A nanobody against a family 2 glycosyltransferase

The target was a glycosyltransferase family 2 protein from Enterobacteriaceae.

Target sequence: MNCKSLFITVSYNNIKATICYIHSWLELNDSETNILIVVDNSTEEDSLLKSMLEKYNHIHYVRQRSNKGYMSGCNFGLVYAKNILNVKPETIIYTNNDITFETSDLISQVVNIFKNDPEIAVVAPAVWDVNEKKELNPFMLNRPALKHFIIMKAIYSNFITAKIVDWISKHRPRKKKIIPVKGCELYAPHGSIFMLKGDWFYDDLPDDAYFLYGEEISIAERCLKMGKKVKMFPNIIIHHHSHSTTGASLSYFTYKAKKKAISYLLKQYEWK

Starting nanobody, numbered sequentially along the chain: EVQLVESGGGLVQAGGSLRLSCVASGITIETSLMAWYRQPPGNERDWVATIYRGHIFYADSVKGRFTVSRDNAKNTLYLQMNSLEPEDTATYYCWDVDNNIWGQGTLVTVSS

Backbone model:
């Protein structure tokens, strides 16, 4: 049977965040007639999460044996919904597992936005990080220039250079972000939550060829290629619960992942 | 060292009520991920309920009949079981998920 929305979240070695997420999702209006897929790509199968979720008819626990990244996990869940559950939703919603939903009628609002404006392929809500006390959307208001990627490639050519620049950017005063008004177009939505038009993504999955970074830009570039738009709706409110990144230095793993993503984005798309 | 001690099990007639207790030492119940499981005779342990801070989840078979609560001052987790059915007959365990520590269990027998 069709549903209005299909939510997919990825749980990686963090069941406590996933528990809070599921509780928040269950409190959404109409959640019981919609579907949530929890993709577990943790090091080992989470037996408690599996036991808890097998009791629900509309929440599905799915095991992806290896962590191939956020988008790969979400796409894995979408393929499961398509091929095993035979679900064809009006909207597909990819989420981190560390968010909570603060707008109880989120599902109906997103469905109505897509119904009323066929040029919209992605809805961007307000995403407030409660720990860092900042708005995360838009990820990028405008399409970056080629020089942005050239500079990033240069910085990420060396781990020490990348680590130094990362430190400097964390200690510089933040420039005040201009939060777009309702219905305003933006380039790239923040990856903590992607609210996707079902028709445009159901059979043509988001790009998951990279491990980390670039998912926001990939979604943005997909919309440009289709002649569709990403629009901001800040009356829809999401809270993001980042748990401990203050003062953390750039790890070598993260450096390598971002270096690969920068190279991939330069090859994959044309920048001016 | 973490210890969990369940109590409050016993024999009760169908439709009756019992309250189970799980007294913890070596952890703080208020901030711990805790679960209730039950093991019916001759069967595997089956999930009953989970509590983490203010988030509480119940298996469909017990939803509306069972209530999880805690007393932080006594560091004790409770399972209030109402409208008991013979199918609820099991040994009930509390589980400290973070440390993978189980209590000894308390037997509940529901007679028809």
């Amino acid at each position: 049977m069709n549903c209005k929305s299909l939510f997919i979240t990825v749980s990686y070695n963090n069941i406590k965040a996933t528990i809070c997420y599921i509780h928040s999702w269950l409190e959404l209006n109409d959640s019981e007639t919609n579907i949530l897929i929890v993709v577990d790509n943790s090091t080992e199968e989470d037996s408690l999460l599996k036991s808890m979720l097998e009791k629900y008819n509309h929440i599905h626990y799915v095991r992806q044996r290896s962590n191939k990244g956020y988008m790969s996990g979400c796409n894995f869940g979408l393929v499961y919904a398509k091929n095993i559950l035979n679900v064809k939703p009006e909207t597909i919603i990819y989420t981190n597992n560390d968010i909570t939903f603060e707008t109880s009628d989120l599902i109906s609002q997103v469905v109505n936005i897509f119904k009323n404006d066929p040029e919209i392929a992605v809805v961007a809500p307000a995403v407030w990080d409660v720990n860092e006390k900042k708005e995360l959307n838009p990820f990028m208001l405008n399409r970056p220039a080629l020089k942005h990627f050239i500079i990033m490639k240069a910085i990420y050519s060396n781990f020490i250079t990348a680590k130094i620049v990362d430190w400097i950017s964390k200690h510089r005063p933040r420039k005040k972000k201009i939060i777009p008004v309702k219905g305003c177009e933006l380039y790239a939505p923040h990856g903590s939550i992607f609210m996707l038009k079902g028709d445009w993504f159901y059979d043509d999955l988001p790009d998951d060829a990279y491990f980390l970074y670039g998912e926001e830009i990939s979604i943005a570039e997909r919309c440009l290629k289709m002649g569709k738009k990403v629009k901001m709706f800040p009356n829809i409110i999401i809270h993001h619960h980042s748990h401990s990144t203050t003062g953390a230095s750039l790890s070598y793993f993260t450096y390598k992942a971002k270096k690969k993503a920068i190279s991939y984005l330069l090859k994959q798309y044309e920048w001016k | 060292e973490v210890q969990l001690v369940e109590s409050g099990g016993g024999l009760v007639q169908a439709g009756g009520s019992l309250r189970l207790s799980c007294v913890a030492s070596g952890i703080t119940i208020e901030t711990s991920l805790m679960a209730w499981y039950r093991q019916p005779p001759g069967n595997e342990r089956d999930w009953v309920a989970t509590i983490y801070r203010g988030h509480i989840f119940y298996a469909d078979s017990v939803k509306g009949r069972f209530t999880v609560s805690r007393d932080n001052a006594k560091n004790t987790l409770y399972l209030q079981m109402n409208s008991l059915e013979p199918e609820d007959t099991a040994t009930y365990y509390c589980w400290d998920v973070d440390n993978n520590i189980w209590g000894q269990g308390t037997l509940v027998t529901v007679s028809s």

All structures and binding effects described here were computed, not measured.

The first trial, Tyr52→Trp + Asp98→Asn, altered the nanobody's CDR2 and CDR3. Tyr52 had rested against the target's Lys16 and Cys20, and Asp98 had formed a salt bridge with that lysine. In simulations, the variant bound far less favorably than the starting design. It found no reliable pose. Losing the charge pair may have contributed, but the two substitutions could not be judged separately.

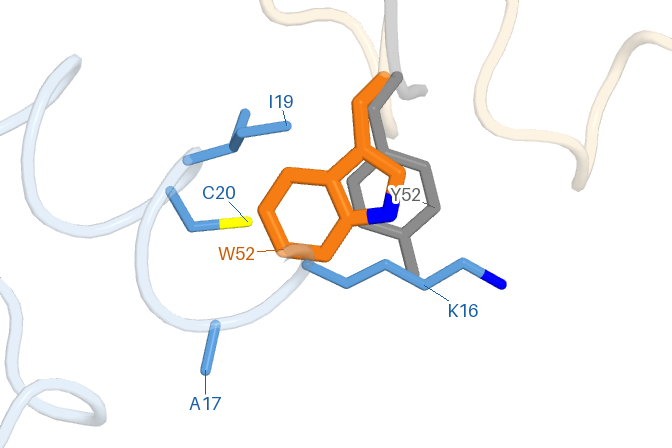
Tyr52→Trp overlaid on the earlier pose near target Lys16, Ile19 and Cys20, with the old side chain gray, the new one orange and target residues blue. Throughout, dashed lines are the polar contacts of just the one model drawn; the text goes by what most predictions agree on, which may be fewer bonds.

Leu33→Tyr + Tyr52→Gln paired the CDR2 tyrosine with a CDR1 leucine that lay against the target's Ile15, Lys16, Ile19 and Leu48. The predicted effect was a large loss of binding. The variant could not be placed with confidence. A bulky phenol may have suited the leucine's largely hydrophobic site poorly, though it was not tested alone.

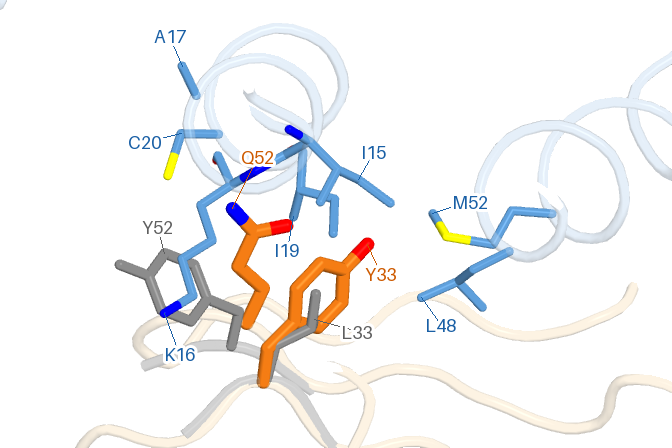
Leu33→Tyr + Tyr52→Gln overlaid on the earlier pose near target Ile15, Lys16, Ile19, Cys20 and Leu48.

Thr50→His replaced a small CDR2 residue that touched the target's Met52. The model suggested that this greatly hindered recognition. No dependable pose emerged, perhaps because an imidazole ring needed more room than the threonine had occupied.

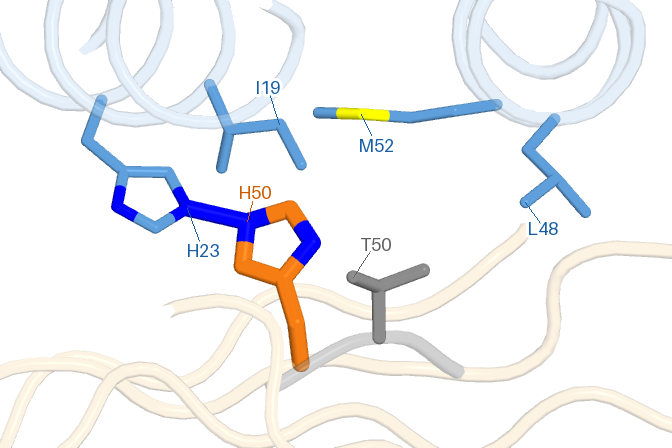
Thr50→His near target Ile19, His23, Leu48 and Met52.

Tyr52→Asn exchanged the ring beside the target's Lys16 and Cys20 for a short amide. In simulations, this variant bound far less favorably than the starting design, which remained the best so far. Its placement was uncertain. Asparagine was probably too short to replace the tyrosine's contacts or reach useful alternatives.

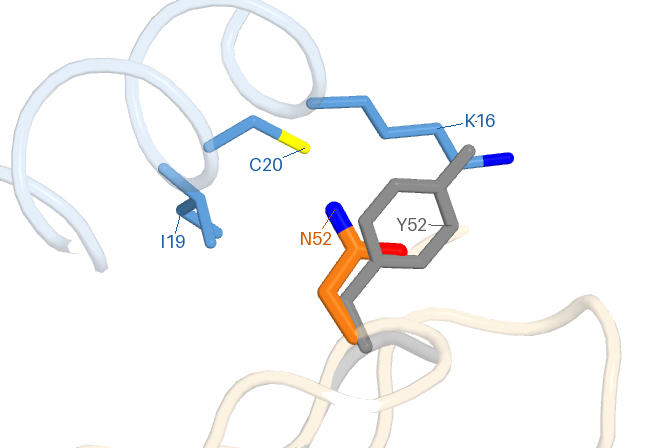
Tyr52→Asn overlaid on the earlier pose near target Lys16, Ile19 and Cys20.

Tyr52→Gln + Phe57→Leu removed that same ring and another in CDR2, which had spread across the target's Ile19, Ile22, His23, Leu26 and Met52. The computed effect was improved binding, and the variant became the best design so far. The pose shifted, bringing Gln52 against the target's His23 and Leu57 against His23 and Leu26. In the nanobody framework, Tyr37 gained a hydrogen bond to the backbone of target Leu48, while Asp46 and the Trp47 backbone bonded to target Ser51. The nanobody's Leu33 lost touch with Ile15 and Leu48, and its Thr50 with Met52. The smaller side chains may together have let the framework settle into these hydrogen bonds.

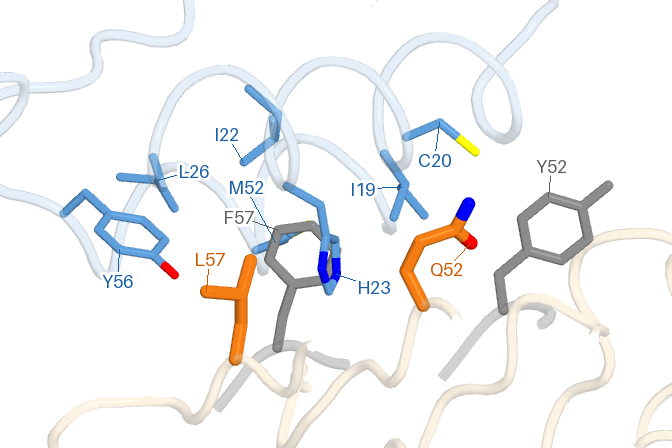
Tyr52→Gln + Phe57→Leu near target Ile19, Ile22, His23, Leu26 and Met52.

Ser32→Ala + His55→Tyr changed a CDR1 serine with no lasting target contact and a CDR2 histidine that lay against the target's His23 and Glu27, hydrogen bonding to both. The model suggested that the pair severely hindered recognition. No reliable pose was found. The histidine's bonds made it the likelier source of the loss, although this trial could not establish that.

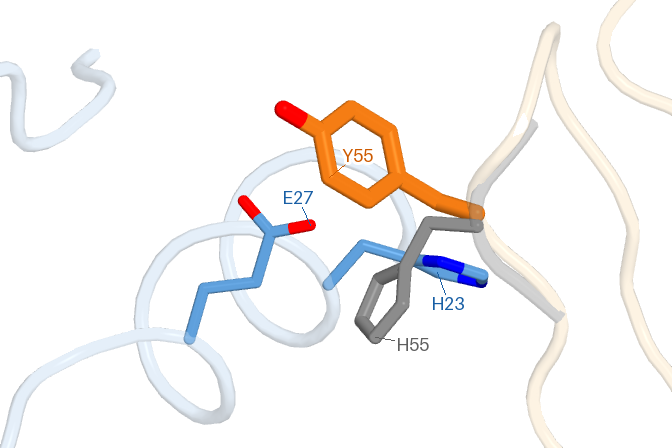
His55→Tyr overlaid on the earlier pose near target His23 and Glu27.

Thr28→Ser trimmed a methyl group from a CDR1 residue that made no steady contact with the target. In simulations, the variant bound about as favorably as the best design so far, and it was not kept. The serine also stayed clear of the target, which probably explained the indifference.

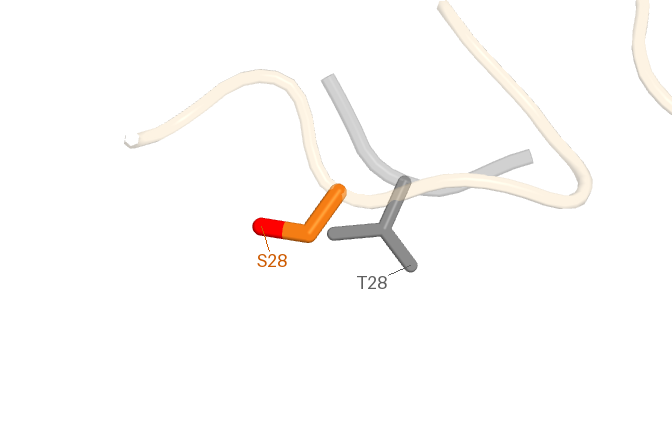
Thr28→Ser, with no target residue close enough to draw.

Asn100→Asp put a negative charge at a CDR3 position without a persistent target contact. Its predicted effect was to improve binding, and it joined the best design so far. The aspartate made no steady contact either, so direct interactions did not explain the gain.

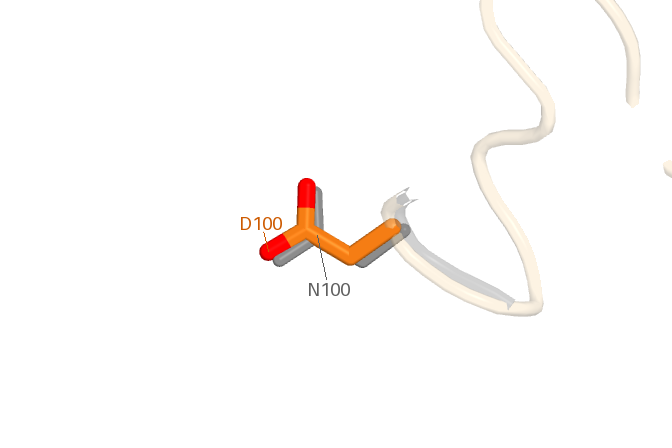
Asn100→Asp, with no target residue near enough to show.

Tyr58→His altered a CDR2 residue that only grazed the target's Tyr56. The model suggested that recognition was essentially unaffected, and the tyrosine stayed. Histidine lost even that faint contact, implying that it had contributed little.

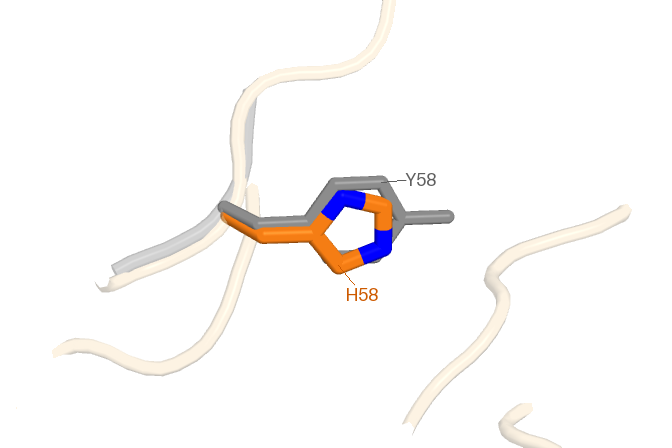
Tyr58→His, with no target residue within drawing range.

Ile29→Val + His55→Tyr combined a CDR1 position away from the target with the histidine bonded to target His23 and Glu27. In simulations, the variant bound far less favorably than the best design so far. Val29 made no steady contact, and Tyr55 touched only Glu27, without the hydrogen bonds. The nanobody's Thr50 also lost a hydrogen bond to His23, and its Gln52 lost contact with that residue, suggesting a wider disturbance there.

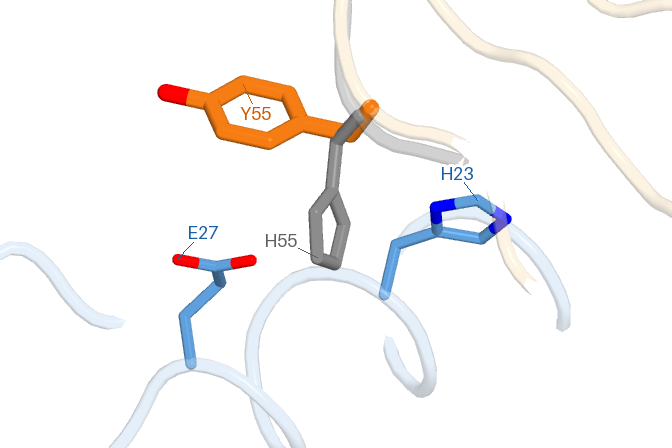
His55→Tyr beside target His23 and Glu27.

Leu33→Ile + Trp95→Phe changed the leucine, now resting on the target's Ile19, and a CDR3 tryptophan that covered the target's Ile15 and Leu48. The computed effect was a sharp reduction in binding. The variant had no trustworthy pose. Both replacements were hydrophobic, so shape or size probably mattered at one or both positions.

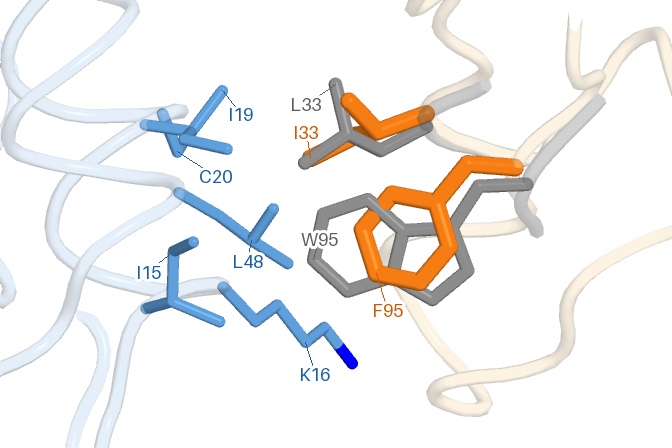
Leu33→Ile + Trp95→Phe near target Ile15, Lys16, Ile19 and Leu48.

His55→Tyr was then tried alone, again replacing the hydrogen-bonding partner of the target's His23 and Glu27. The model suggested that it greatly hindered recognition. Tyrosine touched both residues but bonded to neither, and the nanobody's Thr50 and Gln52 lost contact with His23. This substitution was thus sufficient for a large predicted loss and could account for both earlier results that included it. A longer ring with a distant hydroxyl apparently could not reproduce the bonding geometry of the imidazole nitrogens.

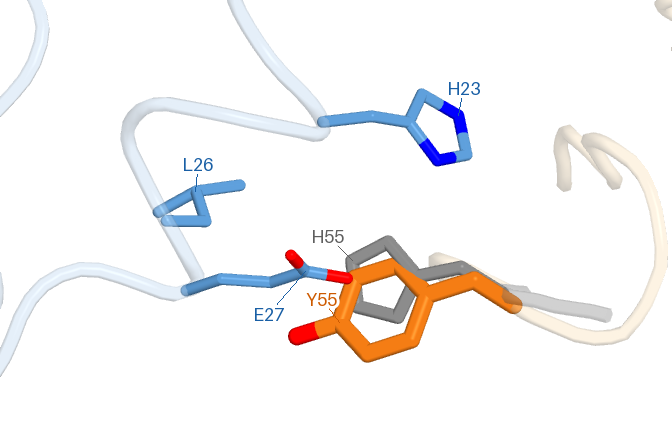
His55→Tyr near target His23, Leu26 and Glu27.

Leu33→Ile + Asp98→Gly replaced the leucine against target Ile19 and the aspartate that touched and formed a salt bridge with target Lys16. In simulations, the variant bound far less favorably than the best design so far. Ile33 met Lys16 and Cys20 instead of Ile19, Gly98 merely brushed Lys16, and the nanobody's Thr50 lost its hydrogen bond to His23. The missing charge pair, the displaced hydrophobic contact or both could have been responsible.

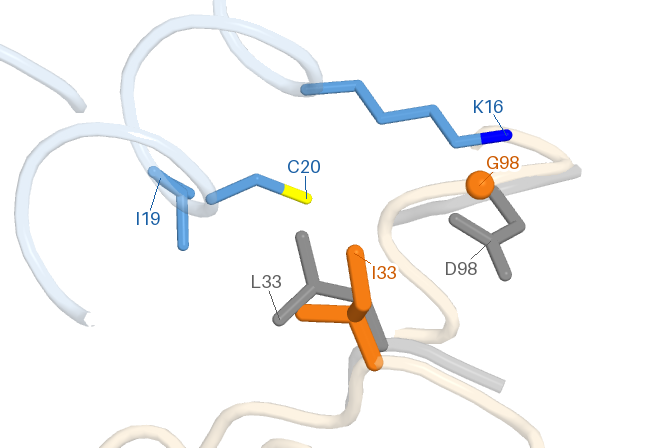
Leu33→Ile + Asp98→Gly near target Lys16, Ile19 and Cys20.

Leu57→Val + Tyr58→Phe shortened the leucine against the target's His23 and Leu26 and removed the hydroxyl from its neighbor, which skimmed target Tyr56. The predicted effect was much weaker binding. Val57 kept the leucine's partners and added Tyr56, while Phe58 still only skimmed it. The nanobody's Arg45 gained a backbone hydrogen bond to target Ser51, and its Gln52 left His23. These contacts did not readily explain so large a loss, though the earlier tolerance of histidine at position 58 cast suspicion on the valine.

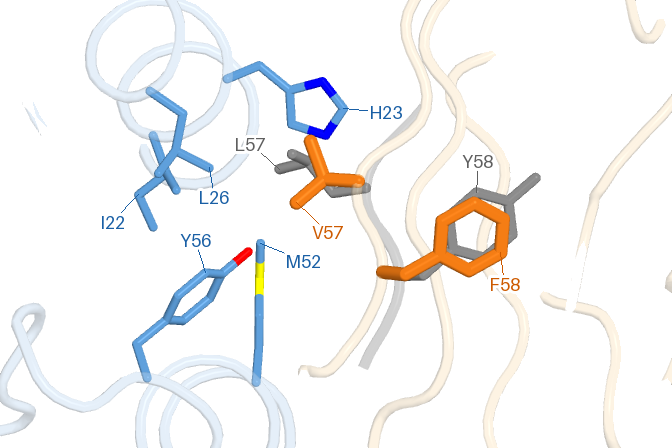
Leu57→Val + Tyr58→Phe near target Ile22, His23, Leu26, Met52 and Tyr56.

Gln52→Trp + Arg53→Gln changed the glutamine against target His23 and an adjacent CDR2 arginine with no steady target contact. The model suggested that the pair enhanced recognition, and it was kept. The pose shifted again, with Trp52 lying against the target's Lys16 and Gln53 making no lasting contact. The nanobody's Leu33 regained target Leu48, and its Tyr37 now touched and hydrogen bonded to Ser51, while the framework bonds gained in the earlier shift disappeared. An indole can lie favorably along a lysine side chain, but removing the arginine's charge might also have helped. Trp52 had accompanied a large predicted loss in the first trial, where Asp98 was replaced and Phe57 still present, so its value probably depended on its surroundings.

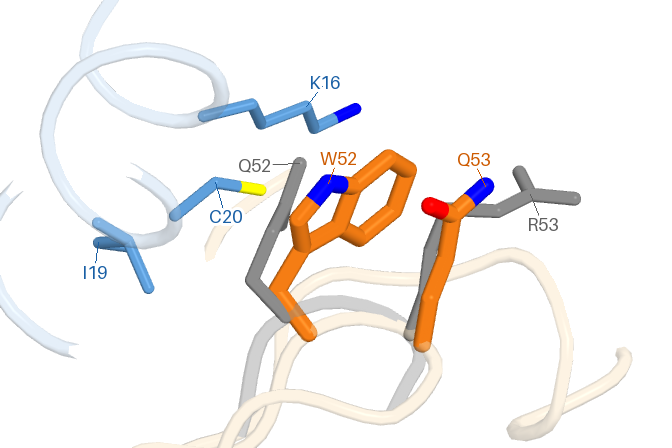
Gln52→Trp + Arg53→Gln near target Lys16, Ile19 and Cys20, with the old binder overlaid on the new pose.

This was the best design overall. It differed from the start by Tyr52→Trp + Arg53→Gln + Phe57→Leu + Asn100→Asp, had a confidently modelled interface and was predicted to bind far more favorably.

Final nanobody: EVQLVESGGGLVQAGGSLRLSCVASGITIETSLMAWYRQPPGNERDWVATIWQGHILYADSVKGRFTVSRDNAKNTLYLQMNSLEPEDTATYYCWDVDNDIWGQGTLVTVSS

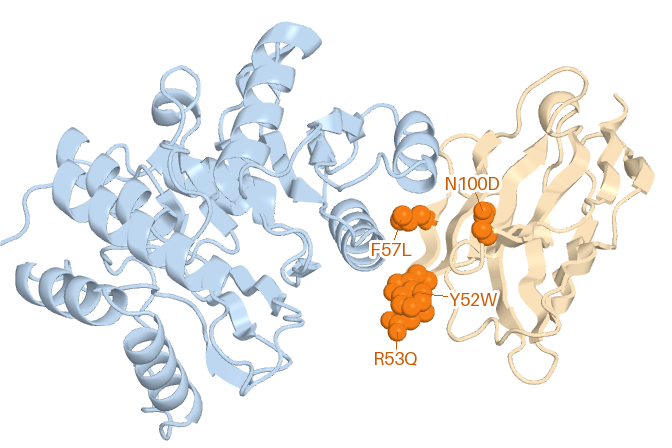
The final complex, with the target pale blue, the nanobody pale orange and side chains differing from the start as orange spheres.

The predictions favored a binder that covered a largely helical hydrophobic surface and paired with the polar groups around it. The nanobody's Leu33, Tyr37, Trp95 and Val97 gathered around target Leu48, while Leu57 lay across Ile19, Ile22, His23 and Met52, and Trp47 spanned Ser51, Met52, Lys55 and Tyr56. Nanobody Asp98 and Asp46 supplied negative charges for target Lys16 and Lys55, respectively, and Tyr58 and Asp60 hydrogen bonded to the target loop that followed Lys55. The model preferred histidine at nanobody position 55, bonded to target His23, and the small threonine at 50. Position 52 accepted glutamine or tryptophan in the right company, and aspartate at 100 helped for no evident reason.

The clearest substitutions to avoid, each predicted to be costly on its own, were Thr50→His, His55→Tyr and, in the starting design, Tyr52→Asn. Replacing Leu33, Trp95 or Asp98, or shortening Leu57 to valine, also accompanied large predicted losses, though only in combination with other changes.